The surface covered by this binder, on the RNA 2',3'-cyclic phosphodiesterase of Bacillus subtilis, was a set of strands bearing aromatic, polar and basic side chains, together with nearby loops and the enzyme's N-terminal tail. The binder was a helical miniprotein of 80 residues.

Target sequence: MPDIRPHYFIGVPIPEGIANPIYQAAKNEPILTFQKWVHPLDYHITLIFLGAADETQIKKLEGSLAEIASEIDPFSIKFGKIDVFGDRRKPRVLHLEPKKNKTLDRLREHTKQAVLQAGFQVEKRPYHPHMTLARKWTGEDGFPAHVPFESGEVSMMAERFSLFQIHLNQSPKYEEIFKFQLS

Starting binder: MERLSREEAAELLEDALDDLWRRFRNGGSLAASPAYRRFRRRMAGVPEEDGAEDLWDALDEILFEDMLPDEFYDELFRGR

Co-folded model of the target and the binder:
Amino acid sequence: MPDIRPHYFIGVPIPEGIANPIYQAAKNEPILTFQKWVHPLDYHITLIFLGAADETQIKKLEGSLAEIASEIDPFSIKFGKIDVFGDRRKPRVLHLEPKKNKTLDRLREHTKQAVLQAGFQVEKRPYHPHMTLARKWTGEDGFPAHVPFESGEVSMMAERFSLFQIHLNQSPKYEEIFKFQLS
Amino acid sequence: MERLSREEAAELLEDALDDLWRRFRNGGSLAASPAYRRFRRRMAGVPEEDGAEDLWDALDEILFEDMLPDEFYDELFRGR
């Protein structure tokens, strides 16, 4: 693998007690045929992608993100059904989407403002949170109309958000550089 | 068919990522990216066993963290 500049994002990690059962259920479902499975320790909901940055830029965010964490209580996230992004004949991404959540939206909006104030450019499109499970469909038939996946009424408590560095040469590949406990 | 040095691979990948991310943030056409077109053309000349698939995988993994809309995934990765 080539040695590129470090890339970063800010996101909500998924507790292992939630991530592991989801991973096992999806990975062991024969109808879900994907080439690349996300390691359960890498499961997350992205708040803001930062892109390539240096340590000085990243350090500017630490104080403001810690302040955001002190202003938002831990909150519950409920997930909807398993689905895909991309052409359903050969979808690119298997995911779970959080159900509508005002606190998650508020956390993302505050994070966006902090990132802008630190001099980053951010995506202008509406926020659509999701948790990626796998990539690159390999089935000969398209994604099925019904998936017997019992992700069901999964909920979790979001207790922190983190600034992650991406390490393409390892698995799990996301390192929490800064952890921000909600309180 | 020309082998891909680690230095050339890093430059192609970073240039493509930077240009695609900039265009995505600004609502521009991703398929029109000159840096992505250079990446794609160069990868066409590198056999899969010589590391081209690894670079496509790296591009794919970082771009998914950017929360790209579904139609952009299909446009960029057609035939992949």

All structures and binding effects were computed, not measured. Each mutant was made from, and compared with, the best design so far, which we called the reference.

## Position 14

Glutamine in place of the binder's Glu14 was predicted to weaken binding, with some doubt. This first-helix residue still lay against target Ile4 and Arg5 and hydrogen-bonded to the Arg5 backbone. Being neutral, however, it lost the salt bridge to Arg5, a plausible cost.

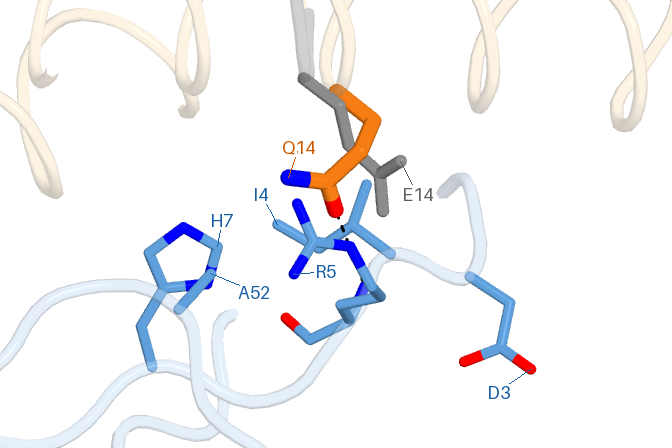
Glutamine (orange) in place of Glu14 (gray), with target Asp3, Ile4, Arg5, His7 and Ala52 in blue. Here and below, any dashes link polar atoms that lie close in one sampled model; the text counts only contacts that most of the models share.

## Position 64

Aspartate in place of Phe64, in the third helix, left predicted binding about the same. It traded a hydrophobic contact with target Val93 for a hydrogen bond to Thr132 and a salt bridge to Arg135, perhaps an even exchange.

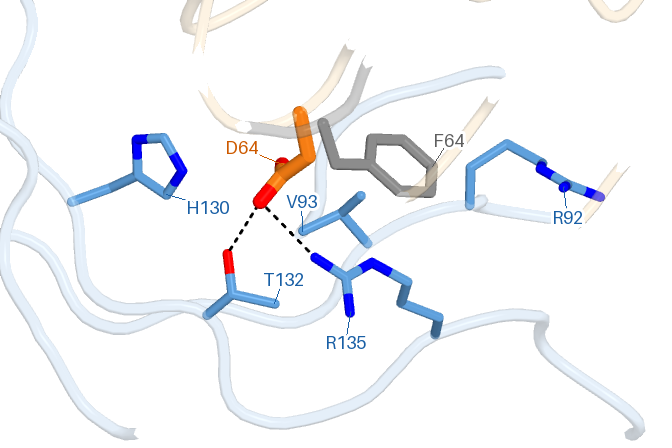
Aspartate in place of Phe64, with target Val93, Thr132 and Arg135.

## Position 18

With histidine in place of Asp18, the prediction hardly moved. The first helix lost a salt bridge to target Arg5, and histidine found no lasting partner. New hydrogen bonds elsewhere, to target Lys124, may have compensated.

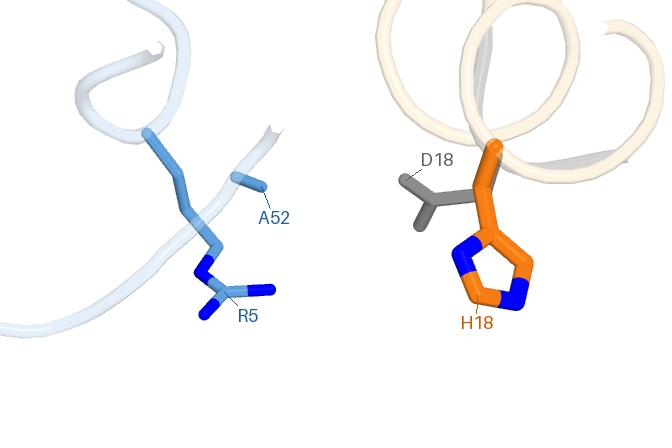
Histidine in place of Asp18, with target Arg5 and Ala52.

## Position 67

Serine in place of Met67 made little difference to modelled binding. Methionine had reached from the third helix to target His128 and His130. The small, polar serine hydrogen-bonded to His130 and touched Phe85 instead.

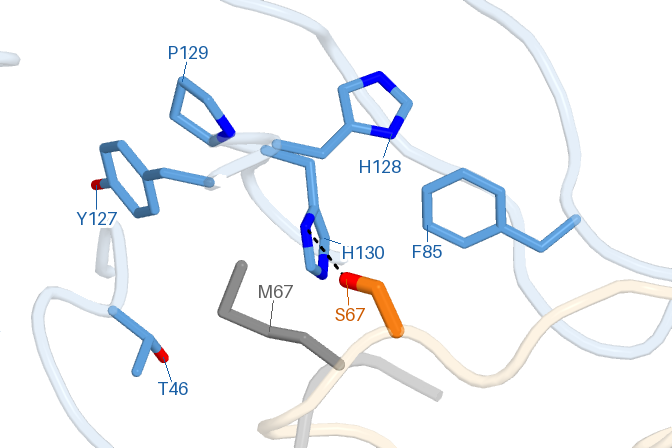
Serine in place of Met67, with target Phe85, His128 and His130.

## Position 67 again

Valine in place of Met67 was also predicted to be neutral. It left the target's histidines for Phe49, suggesting that this position could, in the starting design, settle against several partners.

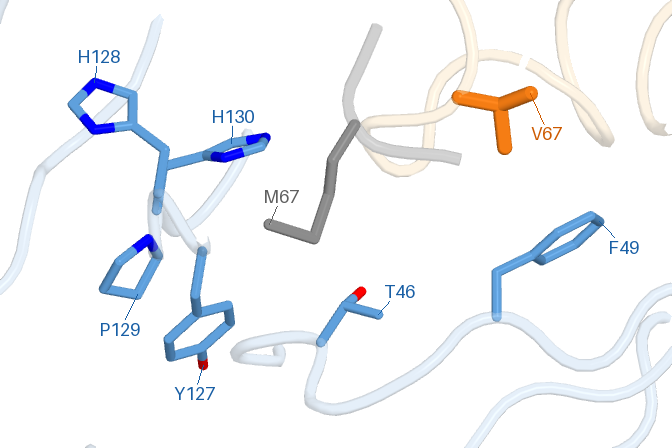
Valine in place of Met67, with target Phe49, His128 and His130.

## Position 9

Isoleucine in place of Ala9 probably weakened predicted binding. Both residues rested on Pro2 in the target's tail, but the binder shifted its position, possibly to accommodate the extra bulk on its first helix.

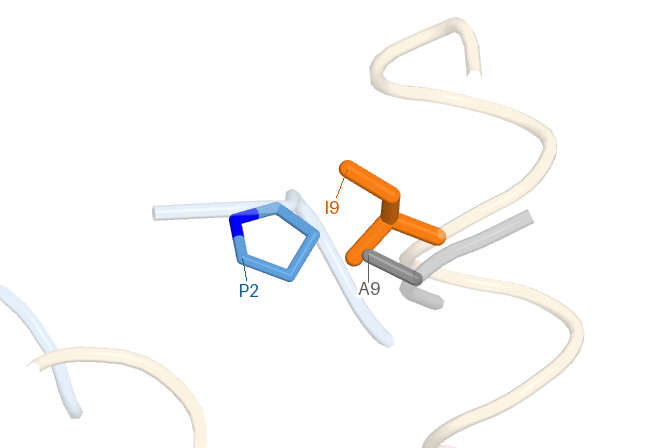
Isoleucine in place of Ala9, beside target Pro2.

## Positions 24 and 60

Tyrosine in place of Phe24, together with glutamate in place of Asp60, was predicted to strengthen binding. On the first helix, tyrosine kept the ring's contacts with target Glu123 and Arg125 and added a hydrogen bond to Glu123. On the third, the longer glutamate paired with target Arg135 and Lys136 rather than Arg92. Either substitution could have been responsible, and both entered the new reference.

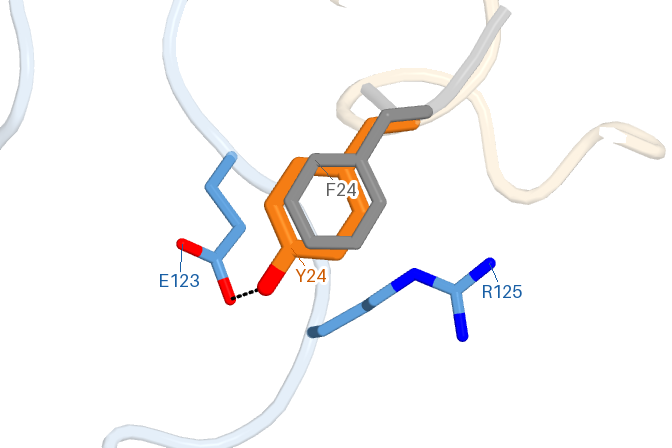
Tyrosine in place of Phe24, with target Glu123 and Arg125.

## Position 54

Computed binding was essentially unchanged by glutamate in place of Asp54. The third-helix aspartate had only grazed target Met1, whereas glutamate lay against it and hydrogen-bonded to its backbone. A chain terminus is often mobile, so holding it may be worth little.

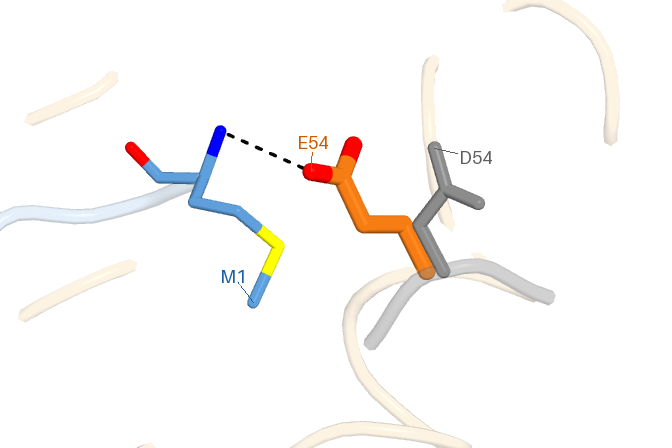
Glutamate in place of Asp54, beside target Met1.

## Position 17

Isoleucine in place of Leu17 had no clear predicted effect. Leucine, on the first helix, had merely brushed target Ile4 and His7. Its isomer sat more closely against His7, apparently too modest a change to matter.

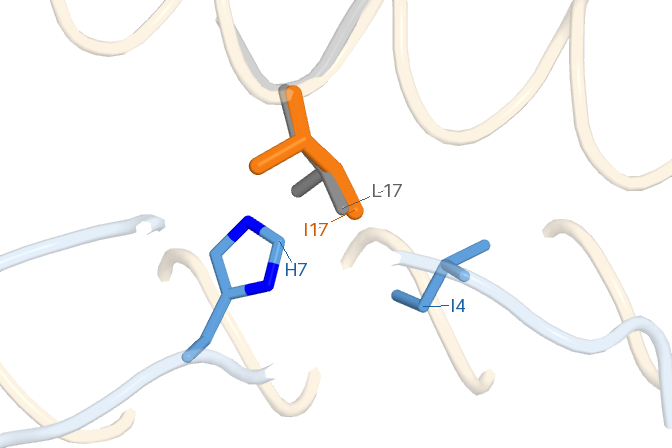
Isoleucine in place of Leu17, with target Ile4 and His7.

## Position 70

Tyrosine in place of Asp70 strengthened predicted binding, and this mutant became the reference. From the fourth helix, aspartate had touched only target Phe85. Tyrosine nestled among Phe85, Val93, His95 and His130 and hydrogen-bonded to Thr132. Such a patch of rings and nonpolar surface plausibly suited an aromatic side chain with a polar tip better than a short acid.

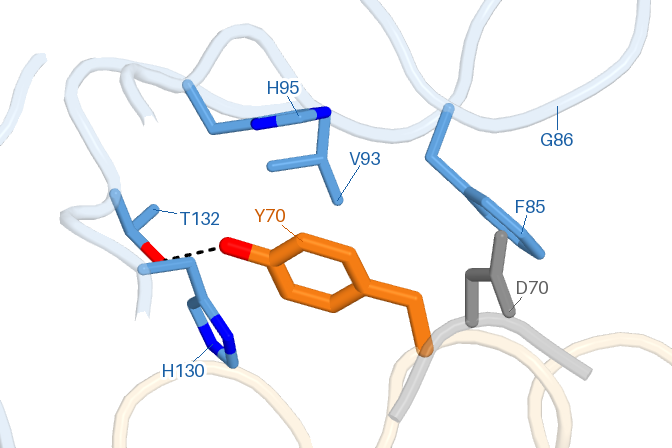
Tyrosine in place of Asp70, with target Phe85, Val93, His95, His130 and Thr132.

## Position 60

Putting aspartate back in place of Glu60 was predicted, tentatively, to weaken binding. The shorter acid kept target Arg135 but exchanged Lys136 for Arg92, and binder Tyr24 lost its hydrogen bond to target Glu123. This reversal suggested that glutamate's reach had contributed to the earlier paired gain, and Glu60 stayed.

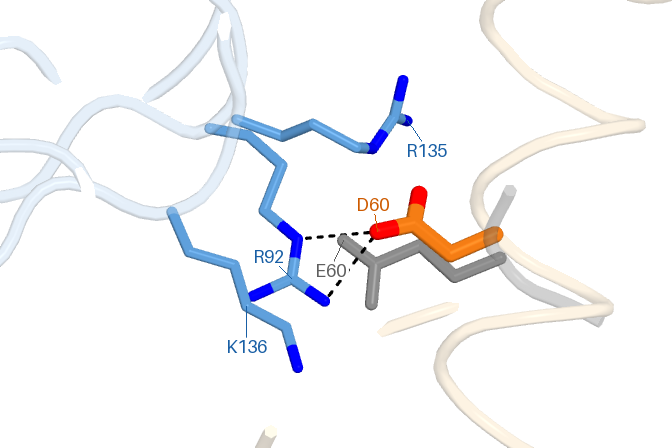
Aspartate in place of Glu60, with target Arg92, Arg135 and Lys136.

## Positions 66 and 70

Leucine in place of Asp66, combined with methionine in place of Tyr70, probably weakened modelled binding. Leucine, on the third helix, stayed against target Phe49 but lost the hydrogen bonds to His44 and Tyr174. Methionine kept target Phe85 and Val93 but gave up His95, His130 and the bond to Thr132. Hydrophobic contact seemed a poor replacement for polar bonds, though neither substitution could be blamed individually.

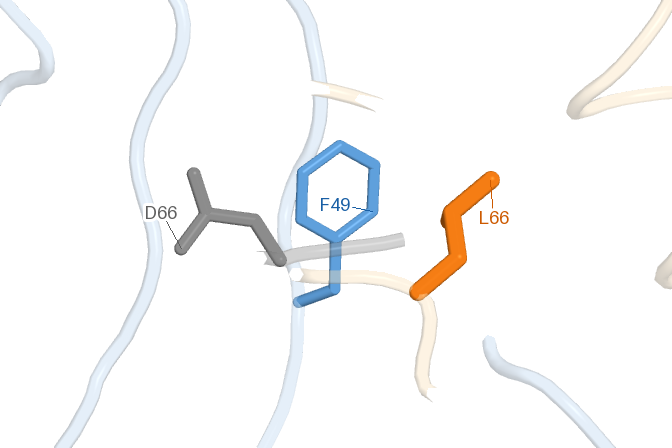
Leucine in place of Asp66, beside target Phe49, with the old binder superimposed on the new pose.

## Positions 55 and 67

The mutant with tyrosine in place of Leu55 and phenylalanine in place of Met67 was predicted to bind far more weakly. Both third-helix positions kept their target partners, Pro2 and Phe49 respectively, while the salt bridges from binder Asp57 to target Lys136 and binder Glu60 to target Arg135 disappeared. One or both rings may have crowded the helix, but the contacts did not explain so large a loss.

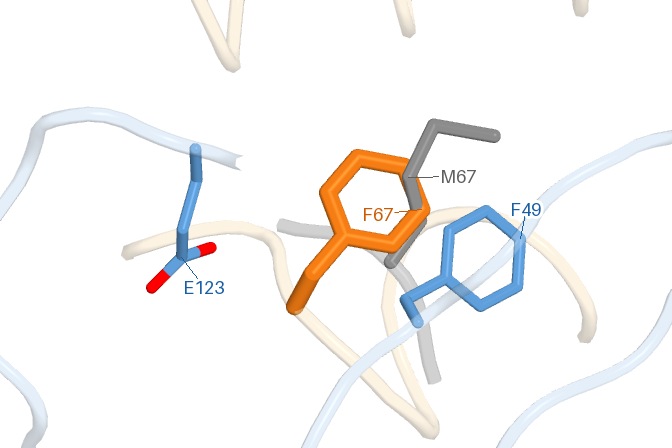
Phenylalanine in place of Met67, with target Phe49 and Glu123.

## Position 65

Asparagine in place of Glu65 was predicted to weaken binding. Glutamate had extended from the third helix to form salt bridges with target Arg135 and Lys173. The shorter, neutral amide managed only a hydrogen bond to target Tyr174, suggesting a need for charge, reach or both.

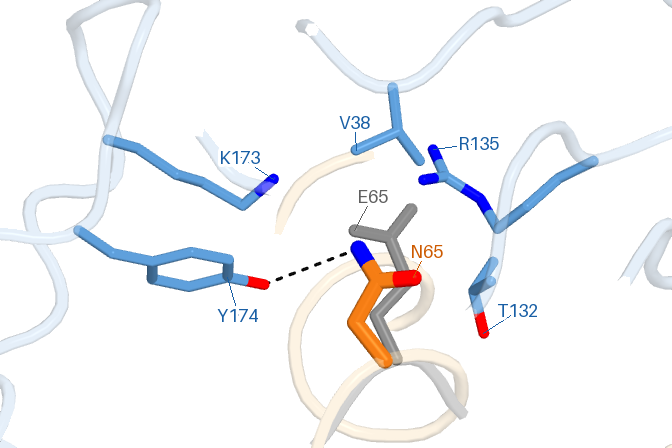
Asparagine in place of Glu65, with target Arg135, Lys173 and Tyr174.

## Position 66

Asparagine in place of Asp66 strengthened computed binding and was carried into the reference. Its partners on the target were unchanged: it lay against Phe9, Phe49 and Tyr174 and hydrogen-bonded to His44 and Tyr174. Next door, binder Glu65 gained a backbone hydrogen bond to target His44.

The position's own contacts therefore did not explain the gain. Stripping water from a charge is costly, and an amide may have fitted these aromatic surroundings more cheaply while keeping hydrogen bonds that leucine's side chain could not offer.

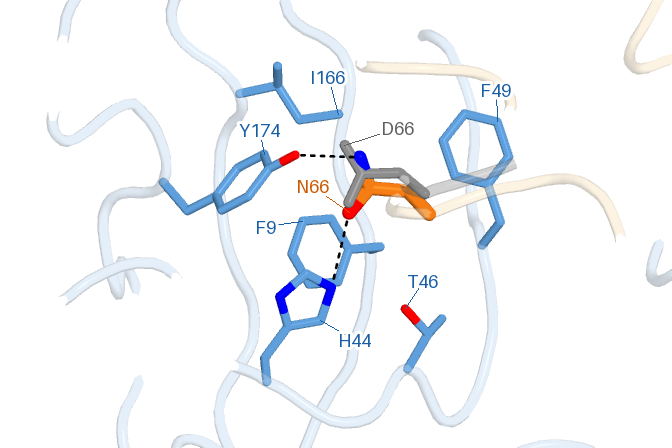
Asparagine in place of Asp66, with target Phe9, His44, Phe49 and Tyr174.

## Returning to position 67

With leucine in place of Met67, predicted binding weakened. Both touched target Phe49, but binder Glu65 lost its backbone bond to target His44. Serine and valine had been tolerated in the starting design, so methionine's flexible, unbranched chain may have mattered only once its neighbours had changed.

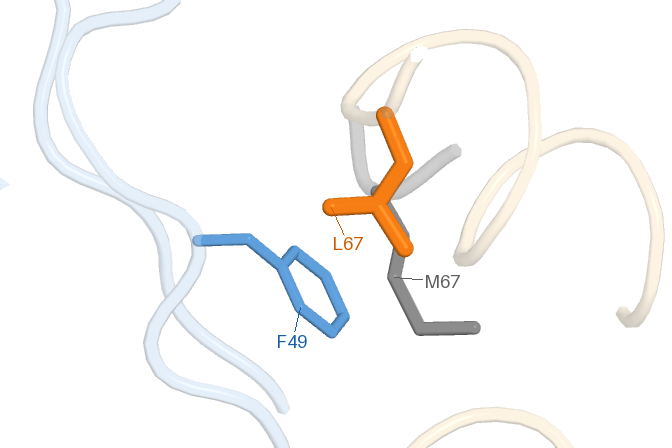
Leucine in place of Met67, beside target Phe49.

## Returning to position 65

Asparagine in place of Glu65, now alongside Asn66, was predicted to weaken binding greatly. It kept a hydrogen bond to target Tyr174 but lost the salt bridges to Arg135 and Lys173, the contact with Thr132 and the backbone bond to His44. Glutamate had more partners in this reference, which may explain the steeper penalty.

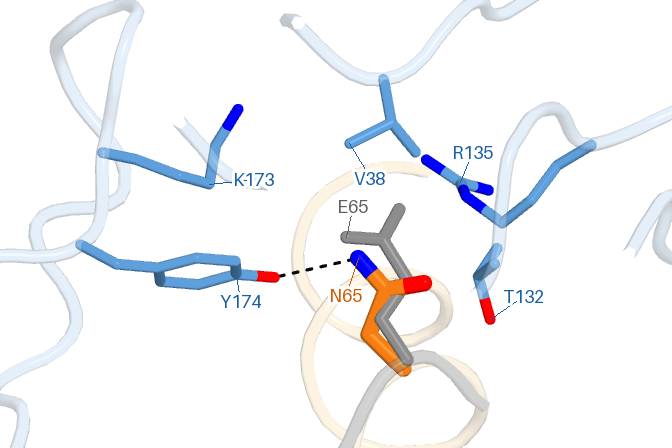
Asparagine in place of Glu65, with target Thr132, Arg135, Lys173 and Tyr174.

## The design and its lessons

The best design overall carried tyrosine in place of Phe24, glutamate in place of Asp60, asparagine in place of Asp66 and tyrosine in place of Asp70. It was predicted to bind far more strongly than the start, through a confidently modelled interface.

Final binder: MERLSREEAAELLEDALDDLWRRYRNGGSLAASPAYRRFRRRMAGVPEEDGAEDLWDALEEILFENMLPYEFYDELFRGR

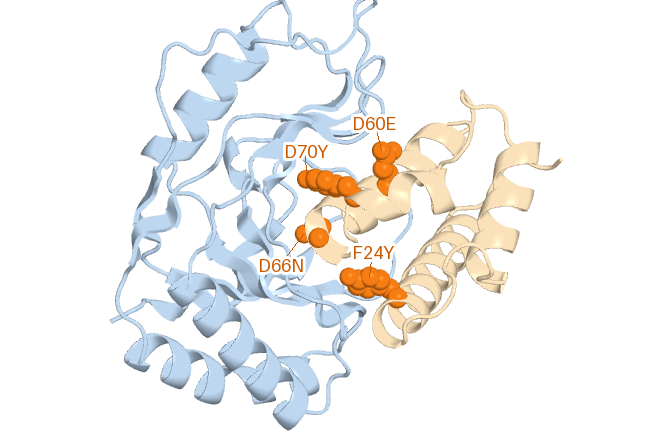
The final complex, with the target pale blue, the binder pale orange and side chains that differ from the start as orange spheres.

What did this target want? The predictions favored long acidic side chains facing its basic patch, most clearly binder Glu65 against target Arg135 and Lys173, and probably binder Glu60 against Arg135. Among the target's rings they favored neutral hydrogen-bonding groups: an amide at binder position 66, by target His44 and Tyr174, and tyrosine at position 70, spanning target Phe85 to Thr132. Binder Tyr24 complemented target Glu123, although its contribution was never isolated.

The predictions argued against trading binder Glu65 for a short amide, against leucine at 67 in the developed interface, and against aromatic rings at 55 and 67 together. With less certainty, they also disfavored making both 66 and 70 nonpolar and, along the target's tail, enlarging binder Ala9 or neutralizing binder Glu14.